# Designing a minibinder for ribonuclease P protein component 2

The target is ribonuclease P protein component 2 from Candidatus Woesearchaeota archaeon.

Target sequence: MKAKKIIKPLIPSLLPRKRYIAFEILSEKQITDFKAINQAILASFNRFAGDYGAAQAQPIIVKNKWDPAVQKGIICINHKWTDHMKASLALVKEIKNKKVTIRSLIVSGMINKACKAM

Starting binder sequence: GEEEEEEEEEEEEEEEEEEEEEEEMSKKIFLLALIELIELIEDAVKNNSSPIKIRYLMEDAREIIGILLSFAQ

Backbone model:
Amino acid sequence: MKAKKIIKPLIPSLLPRKRYIAFEILSEKQITDFKAINQAILASFNRFAGDYGAAQAQPIIVKNKWDPAVQKGIICINHKWTDHMKASLALVKEIKNKKVTIRSLIVSGMINKACKAM
Amino acid sequence: GEEEEEEEEEEEEEEEEEEEEEEEMSKKIFLLALIELIELIEDAVKNNSSPIKIRYLMEDAREIIGILLSFAQ
Repeated sequence: MKAKKIIKPLIPSLLPRKRYIAFEILSEKQITDFKAINQAILASFNRFAGDYGAAQAQPIIVKNKWDPAVQKGIICINHKWTDHMKASLALVKEIKNKKVTIRSLIVSGMINKACKAM
Repeated sequence: GEEEEEEEEEEEEEEEEEEEEEEEMSKKIFLLALIELIELIEDAVKNNSSPIKIRYLMEDAREIIGILLSFAQ
């Protein structure tokens, strides 16, 4: 038997749990421009999640973890939105007119664990 | 009383409706992603993309299908 349900107050900012997604960009020509990578990934996410999803998910591509030599990086995002981000990464087809494929490598609650998968 | 029972039933119905709407919206988002991924696979085949790129796109499609199947449980 269920206890009576109450309306949940939604205060997502109190203790938001974050996840770290390690990703890899596969392309024939290297793409070292972090700004272009950041714009492409966030645009893909915003197209799917809209303004509401972007506000809730708070996705951040972590600049100091971007490694242009191997084209791998880390995204920090609200834990409820990791699958949406993985789908958004899969849908990116080009960056600066260069064809790309972006792969998700690992999702972890600990940034150090995600960085080891890079 | 009778009025209290009606209020509790309305609150439960509203919570169930909200939960169904959130699940249905999530299904729609991932269905749209799957449709677009199929288009990307078709484009990759049409443009003679490498087999590795096509495989990765298909793996992504399988992952999205798995997410959609999780809503069936």

All structures and effects on binding described here are computed rather than measured.

## Variant 1: L40F

According to the model, L40F probably leaves affinity about the same. Leu40, in the binder's first helix, rests against target Leu91 and Lys93. Phenylalanine keeps both partners, and binder Ala33 gains a contact with target Leu91. The site seems to accept an aromatic ring without rewarding it, so leucine stays.

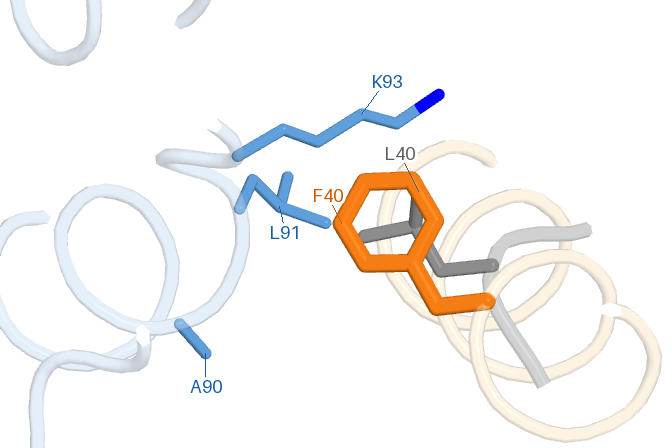
L40F beside target Ala90, Leu91 and Lys93, with the old side chain in gray, the new one in orange and target residues in blue. Throughout, dashed lines are the polar contacts of just the one model drawn; the discussion ignores those that don't recur across predictions.

## Variant 2: L57E

If L57E is made, the starting design is expected to remain the better binder. Leu57, in the binder's second helix, only grazes target Ala90, yet with glutamate the binder cannot be placed reliably. So slight a contact explains little, although a charge may be costly near this nonpolar spot. The change is dropped.

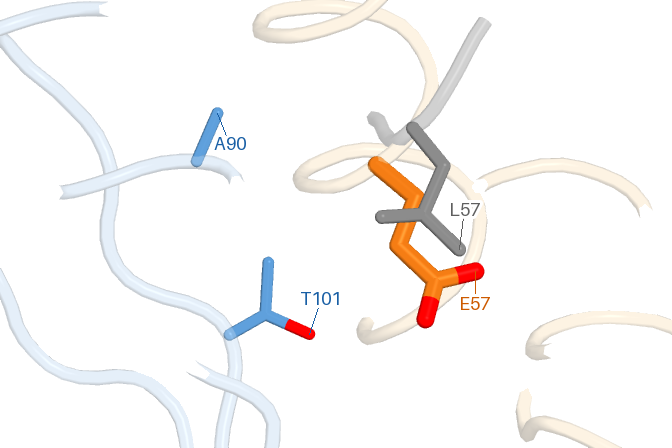
L57E laid onto the earlier design's pose, with target Ala90 and Thr101.

## Variant 3: A33L

The main point about A33L is that it weakens the predicted interaction. Ala33, in the binder's first helix, lies against target Phe48, whereas the leucine variant has no dependable pose. Leucine is chemically suited to an aromatic neighbor, so its branched shape may be the difficulty. The change is set aside.

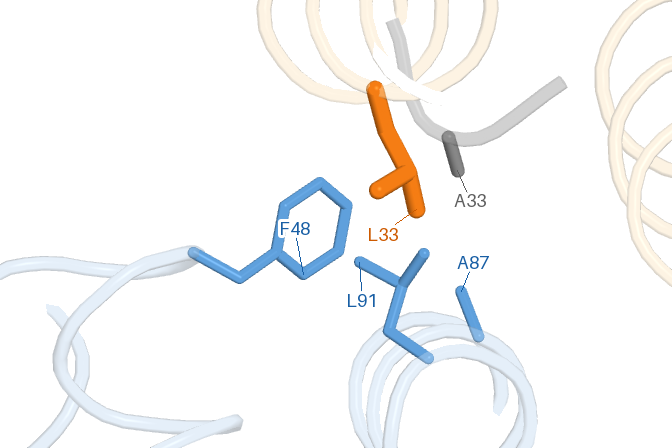
A33L with target Phe48, Ala87 and Leu91.

## Variant 4: I67R

I67R merits a look because it impairs modelled binding. Ile67, in the binder's second helix, touches target Asp83. Arginine could in principle pair with that acid, but no convincing bound arrangement emerges. A nearby opposite charge does not guarantee a salt bridge, and isoleucine is retained.

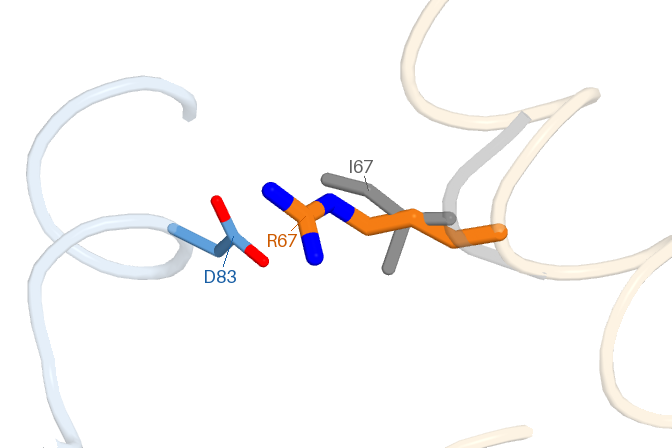
I67R laid onto the earlier design's pose, with target Asp83.

## Variant 5: I67Y

The model estimates that I67Y diminishes binding. Where binder Ile67 sits against target Asp83, tyrosine leaves the binder's placement uncertain and is discarded. Both replacements are larger and more polar than isoleucine, which suggests a preference for a compact, nonpolar side chain.

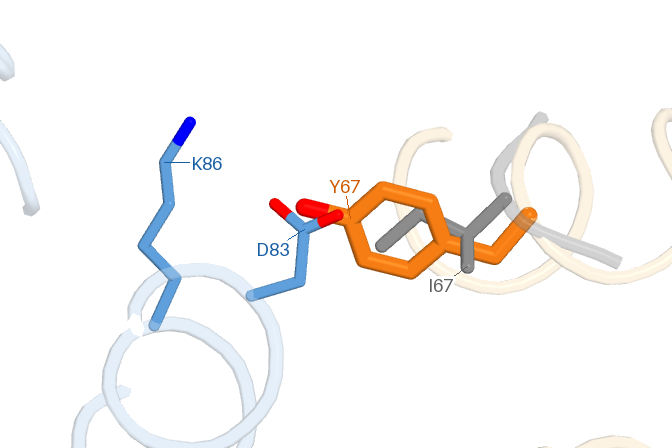
I67Y laid onto the earlier design's pose, with target Asp83 and Lys86.

## Variant 6: F30L

Relative to the best design so far, F30L weakens the predicted association. Phe30, in the binder's first helix, spans target Asp83, His84 and Ala87, while the leucine variant has no well-defined pose. Leucine preserves hydrophobicity but probably cannot replace the ring's broad, flat surface. Phenylalanine stays.

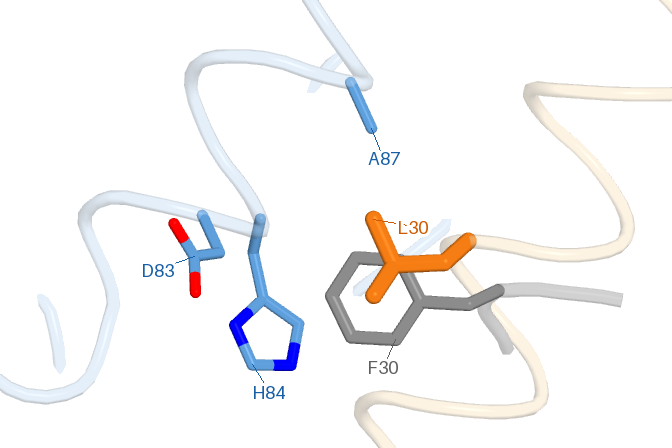
F30L with target Asp83, His84 and Ala87.

## Variant 7: A33Y

According to the model, A33Y probably lowers affinity. A bulky ring replaces the binder methyl group facing target Phe48, and the complex can no longer be modelled with confidence. The rigid ring, like leucine's branch, may fit the available space poorly. The change is dropped.

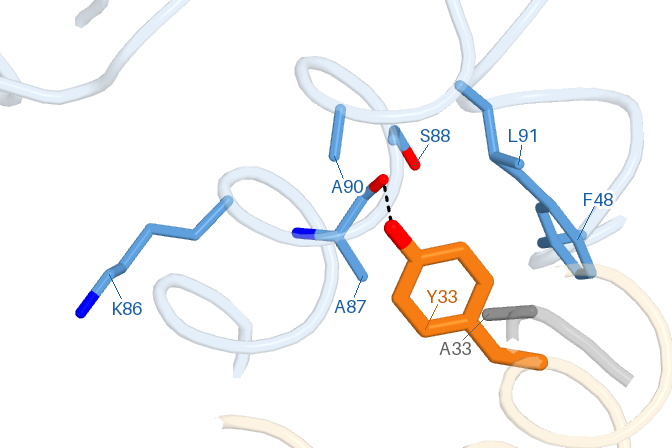
A33Y with target Phe48, Lys86, Ala87, Ser88, Ala90 and Leu91.

## Variant 8: L40M

If L40M is made, the variant is expected to bind better than the best design so far. Methionine keeps leucine's contacts with target Leu91 and Lys93. One helical turn away, binder Glu36 now also touches target Lys93 and forms a salt bridge with it. The flexible, unbranched methionine may preserve nonpolar packing while letting those charges meet. L40M is carried forward.

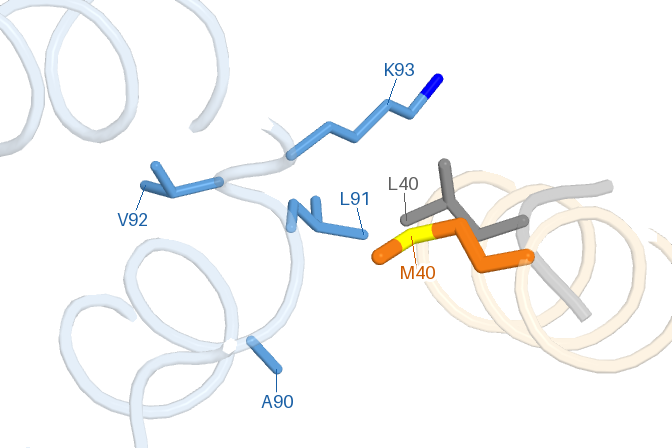
L40M with target Ala90, Leu91, Val92 and Lys93.

## Variant 9: M40R

The main point about M40R is that it greatly weakens the predicted interaction. Binder Met40 lies against target Leu91 and Lys93, but the arginine variant cannot be positioned reliably. Its positive charge would sit beside a hydrocarbon side chain and another positive charge, which may explain why leucine, phenylalanine and methionine all fare better. Methionine stays.

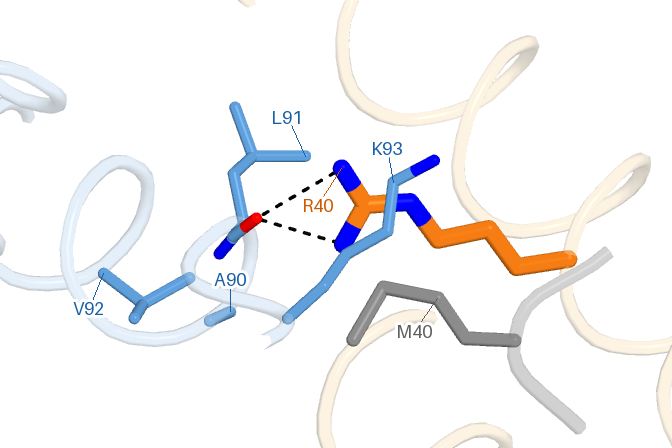
M40R with target Ala90, Leu91, Val92 and Lys93.

## Variant 10: E36M

E36M deserves attention because it severely impairs modelled binding. Binder Glu36 forms salt bridges with target Arg47 and Lys93 and also touches target Leu91. With methionine, no dependable pose is found. A neutral chain cannot supply either ion pair, a likely reason for the loss, and glutamate is retained.

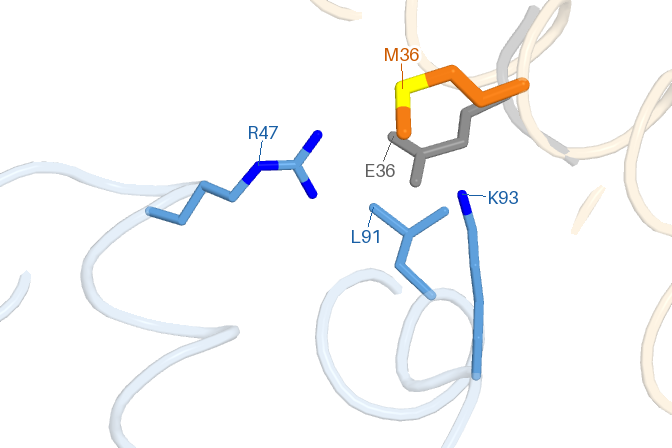
E36M laid onto the earlier design's pose, with target Arg47, Leu91 and Lys93.

## Variant 11: F30S

The model estimates that F30S sharply diminishes binding. In the best design so far, binder Phe30 contacts target Phe48, Asp83, His84 and Ala87. Small, polar serine could cover little of that surface, and the binder's placement becomes uncertain. Together with F30L, this points to a need for a broad side chain, so the ring stays.

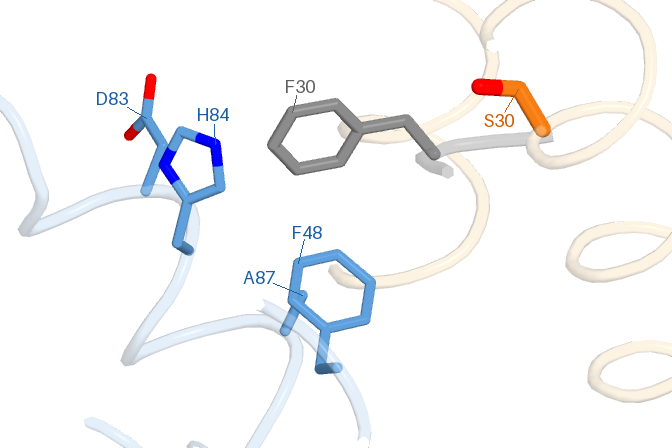
F30S laid onto the earlier design's pose, with target Phe48, Asp83, His84 and Ala87.

## Variant 12: N47E

Relative to the best design so far, N47E strengthens the predicted association. Asn47, at the far end of the binder's first helix, only brushes target Lys99. Glutamate is longer and negatively charged, and it forms a salt bridge with that lysine, which plausibly accounts for the gain. N47E is kept alongside L40M.

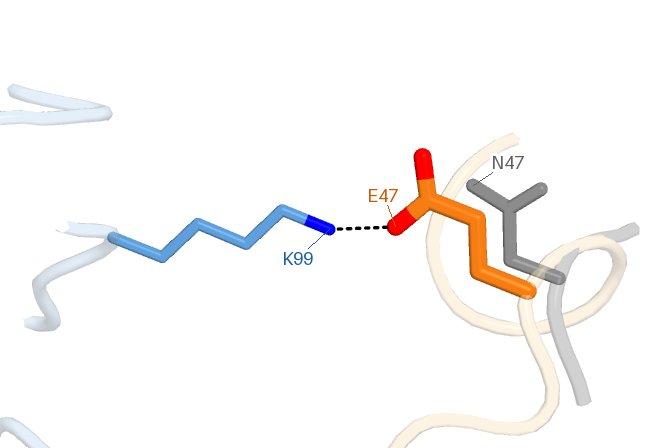
N47E with target Lys99, the old binder laid onto the new pose.

## Variant 13: A33M

According to the model, A33M probably raises affinity. Binder Ala33 contacts only target Phe48, whereas methionine also reaches target Ala87 and Leu91. The pose shifts: binder Ser26 gains a hydrogen bond to target His84, and binder Ile64 meets target Ala87. In exchange, binder Phe30 loses contact with target Phe48 and Ala87, and binder Glu36 loses its salt bridge to target Lys93.

Since leucine and tyrosine fare worse than alanine, shape seems to matter more than size, with a slender chain bending into space that a branch or ring cannot use. The comparison is imperfect, because those variants lack L40M and N47E. A33M is carried forward.

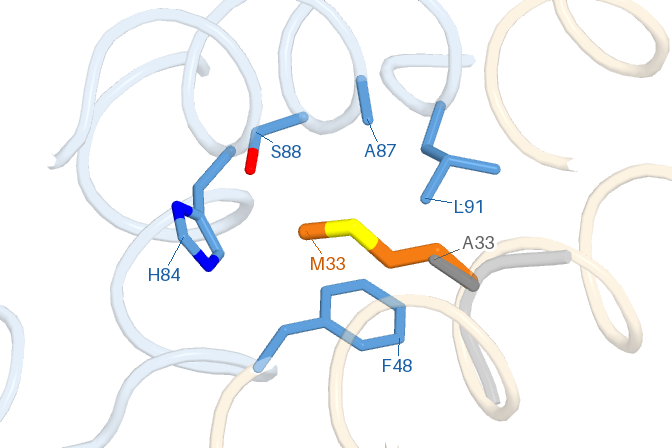
A33M with target Phe48, His84, Ala87, Ser88 and Leu91.

## Variant 14: L32I

If L32I is made, the variant is expected to bind about as well as the best design so far. At this position in the binder's first helix, either isomer rests on target Phe48, while binder Glu36 trades a contact with target Leu91 for one with Phe48. The location of the branch appears to matter little here, and leucine stays.

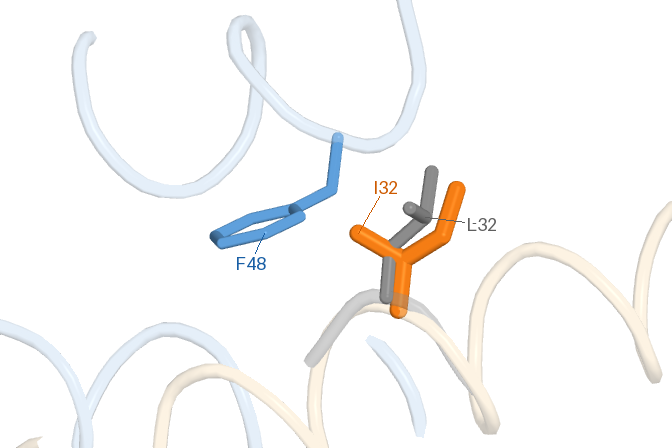
L32I with target Phe48.

## Variant 15: L57A

The main point about L57A is that it leaves the predicted interaction about as strong as before. Binder Leu57 skims target Ala90, and alanine makes no consistent target contact. Elsewhere, binder Met25 and Ile29 pick up target Trp81, and binder Met33 meets target His84, without net benefit. Leucine's bulk thus seems dispensable, implying that the L57E penalty comes from introducing glutamate. The change is not adopted.

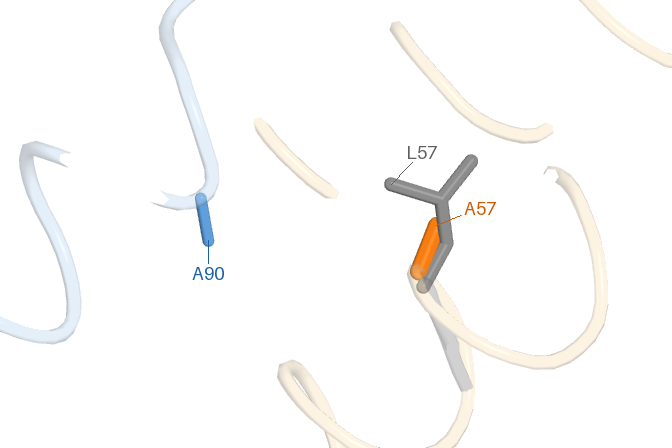
L57A with target Ala90.

## Variant 16: K53R

K53R merits a look because it improves modelled binding. Lys53, in the binder's second helix, hardly reaches target Val100 and Thr101. Arginine forms hydrogen bonds with both, engaging the valine through its backbone. Its longer reach and several hydrogen-bond donors probably explain the advantage, since the charge is unchanged. K53R is carried forward.

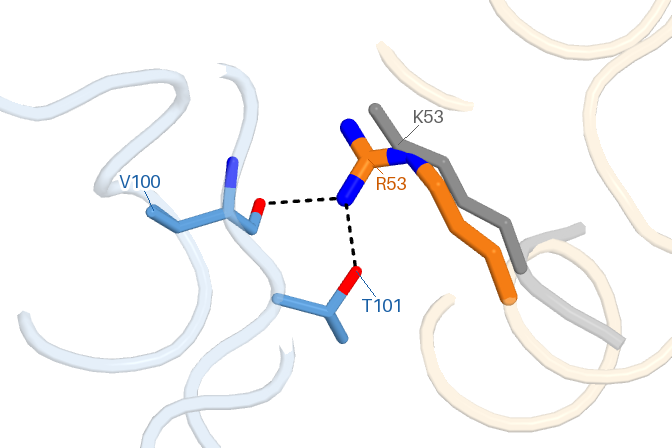
K53R with target Val100 and Thr101.

## Variant 17: L37V

The model estimates that L37V greatly diminishes binding. Leu37, in the binder's first helix, contacts target Leu91, and so does valine, so the contacts do not explain the loss. Valine is shorter and less favorable in helices, and either property could contribute. Leucine is retained.

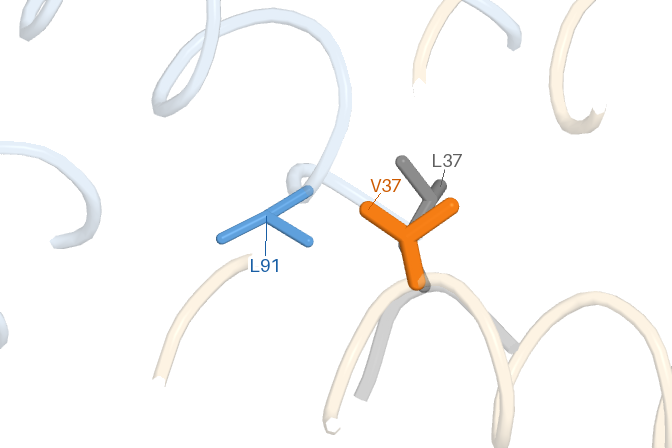
L37V with target Leu91.

## What the target wants from a binder

The best design overall is variant 16, which combines A33M, L40M, N47E and K53R. It is predicted to bind far better than the starting design, and its interface is modelled with confidence.

Final binder sequence: GEEEEEEEEEEEEEEEEEEEEEEEMSKKIFLLMLIELIEMIEDAVKENSSPIRIRYLMEDAREIIGILLSFAQ

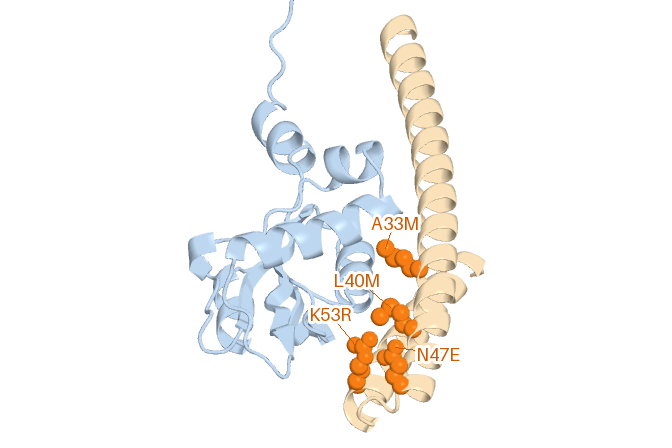
The final complex, with the target in pale blue, the binder in pale orange and side chains that differ from the start as orange spheres.

The predictions favor a hydrophobic first helix fitted closely to the target surface around Phe48, His84, Ala87 and Leu91. On the binder, this means flexible methionines at positions 33 and 40, a phenylalanine ring at 30 and leucine at 37. Binder position 32 accepts leucine or isoleucine, and position 57, on the second helix, accepts leucine or alanine.

Around this core, the predictions favor matched polar partners: binder Glu36 for target Arg47, binder Glu47 for target Lys99, and binder Arg53 for target Val100 and Thr101. The final model also pairs binder Glu59 and Asp60 with target Arg103, and binder Glu63 with target Lys86, while binder Tyr56 rests on target Leu26 and Arg103. No variant tests those four binder positions.

The binder changes that the predictions disfavor are arginine at 40, glutamate at 57, loss of the acid at 36, smaller side chains at 30 or 37, leucine or tyrosine at 33, and large polar replacements for isoleucine at 67.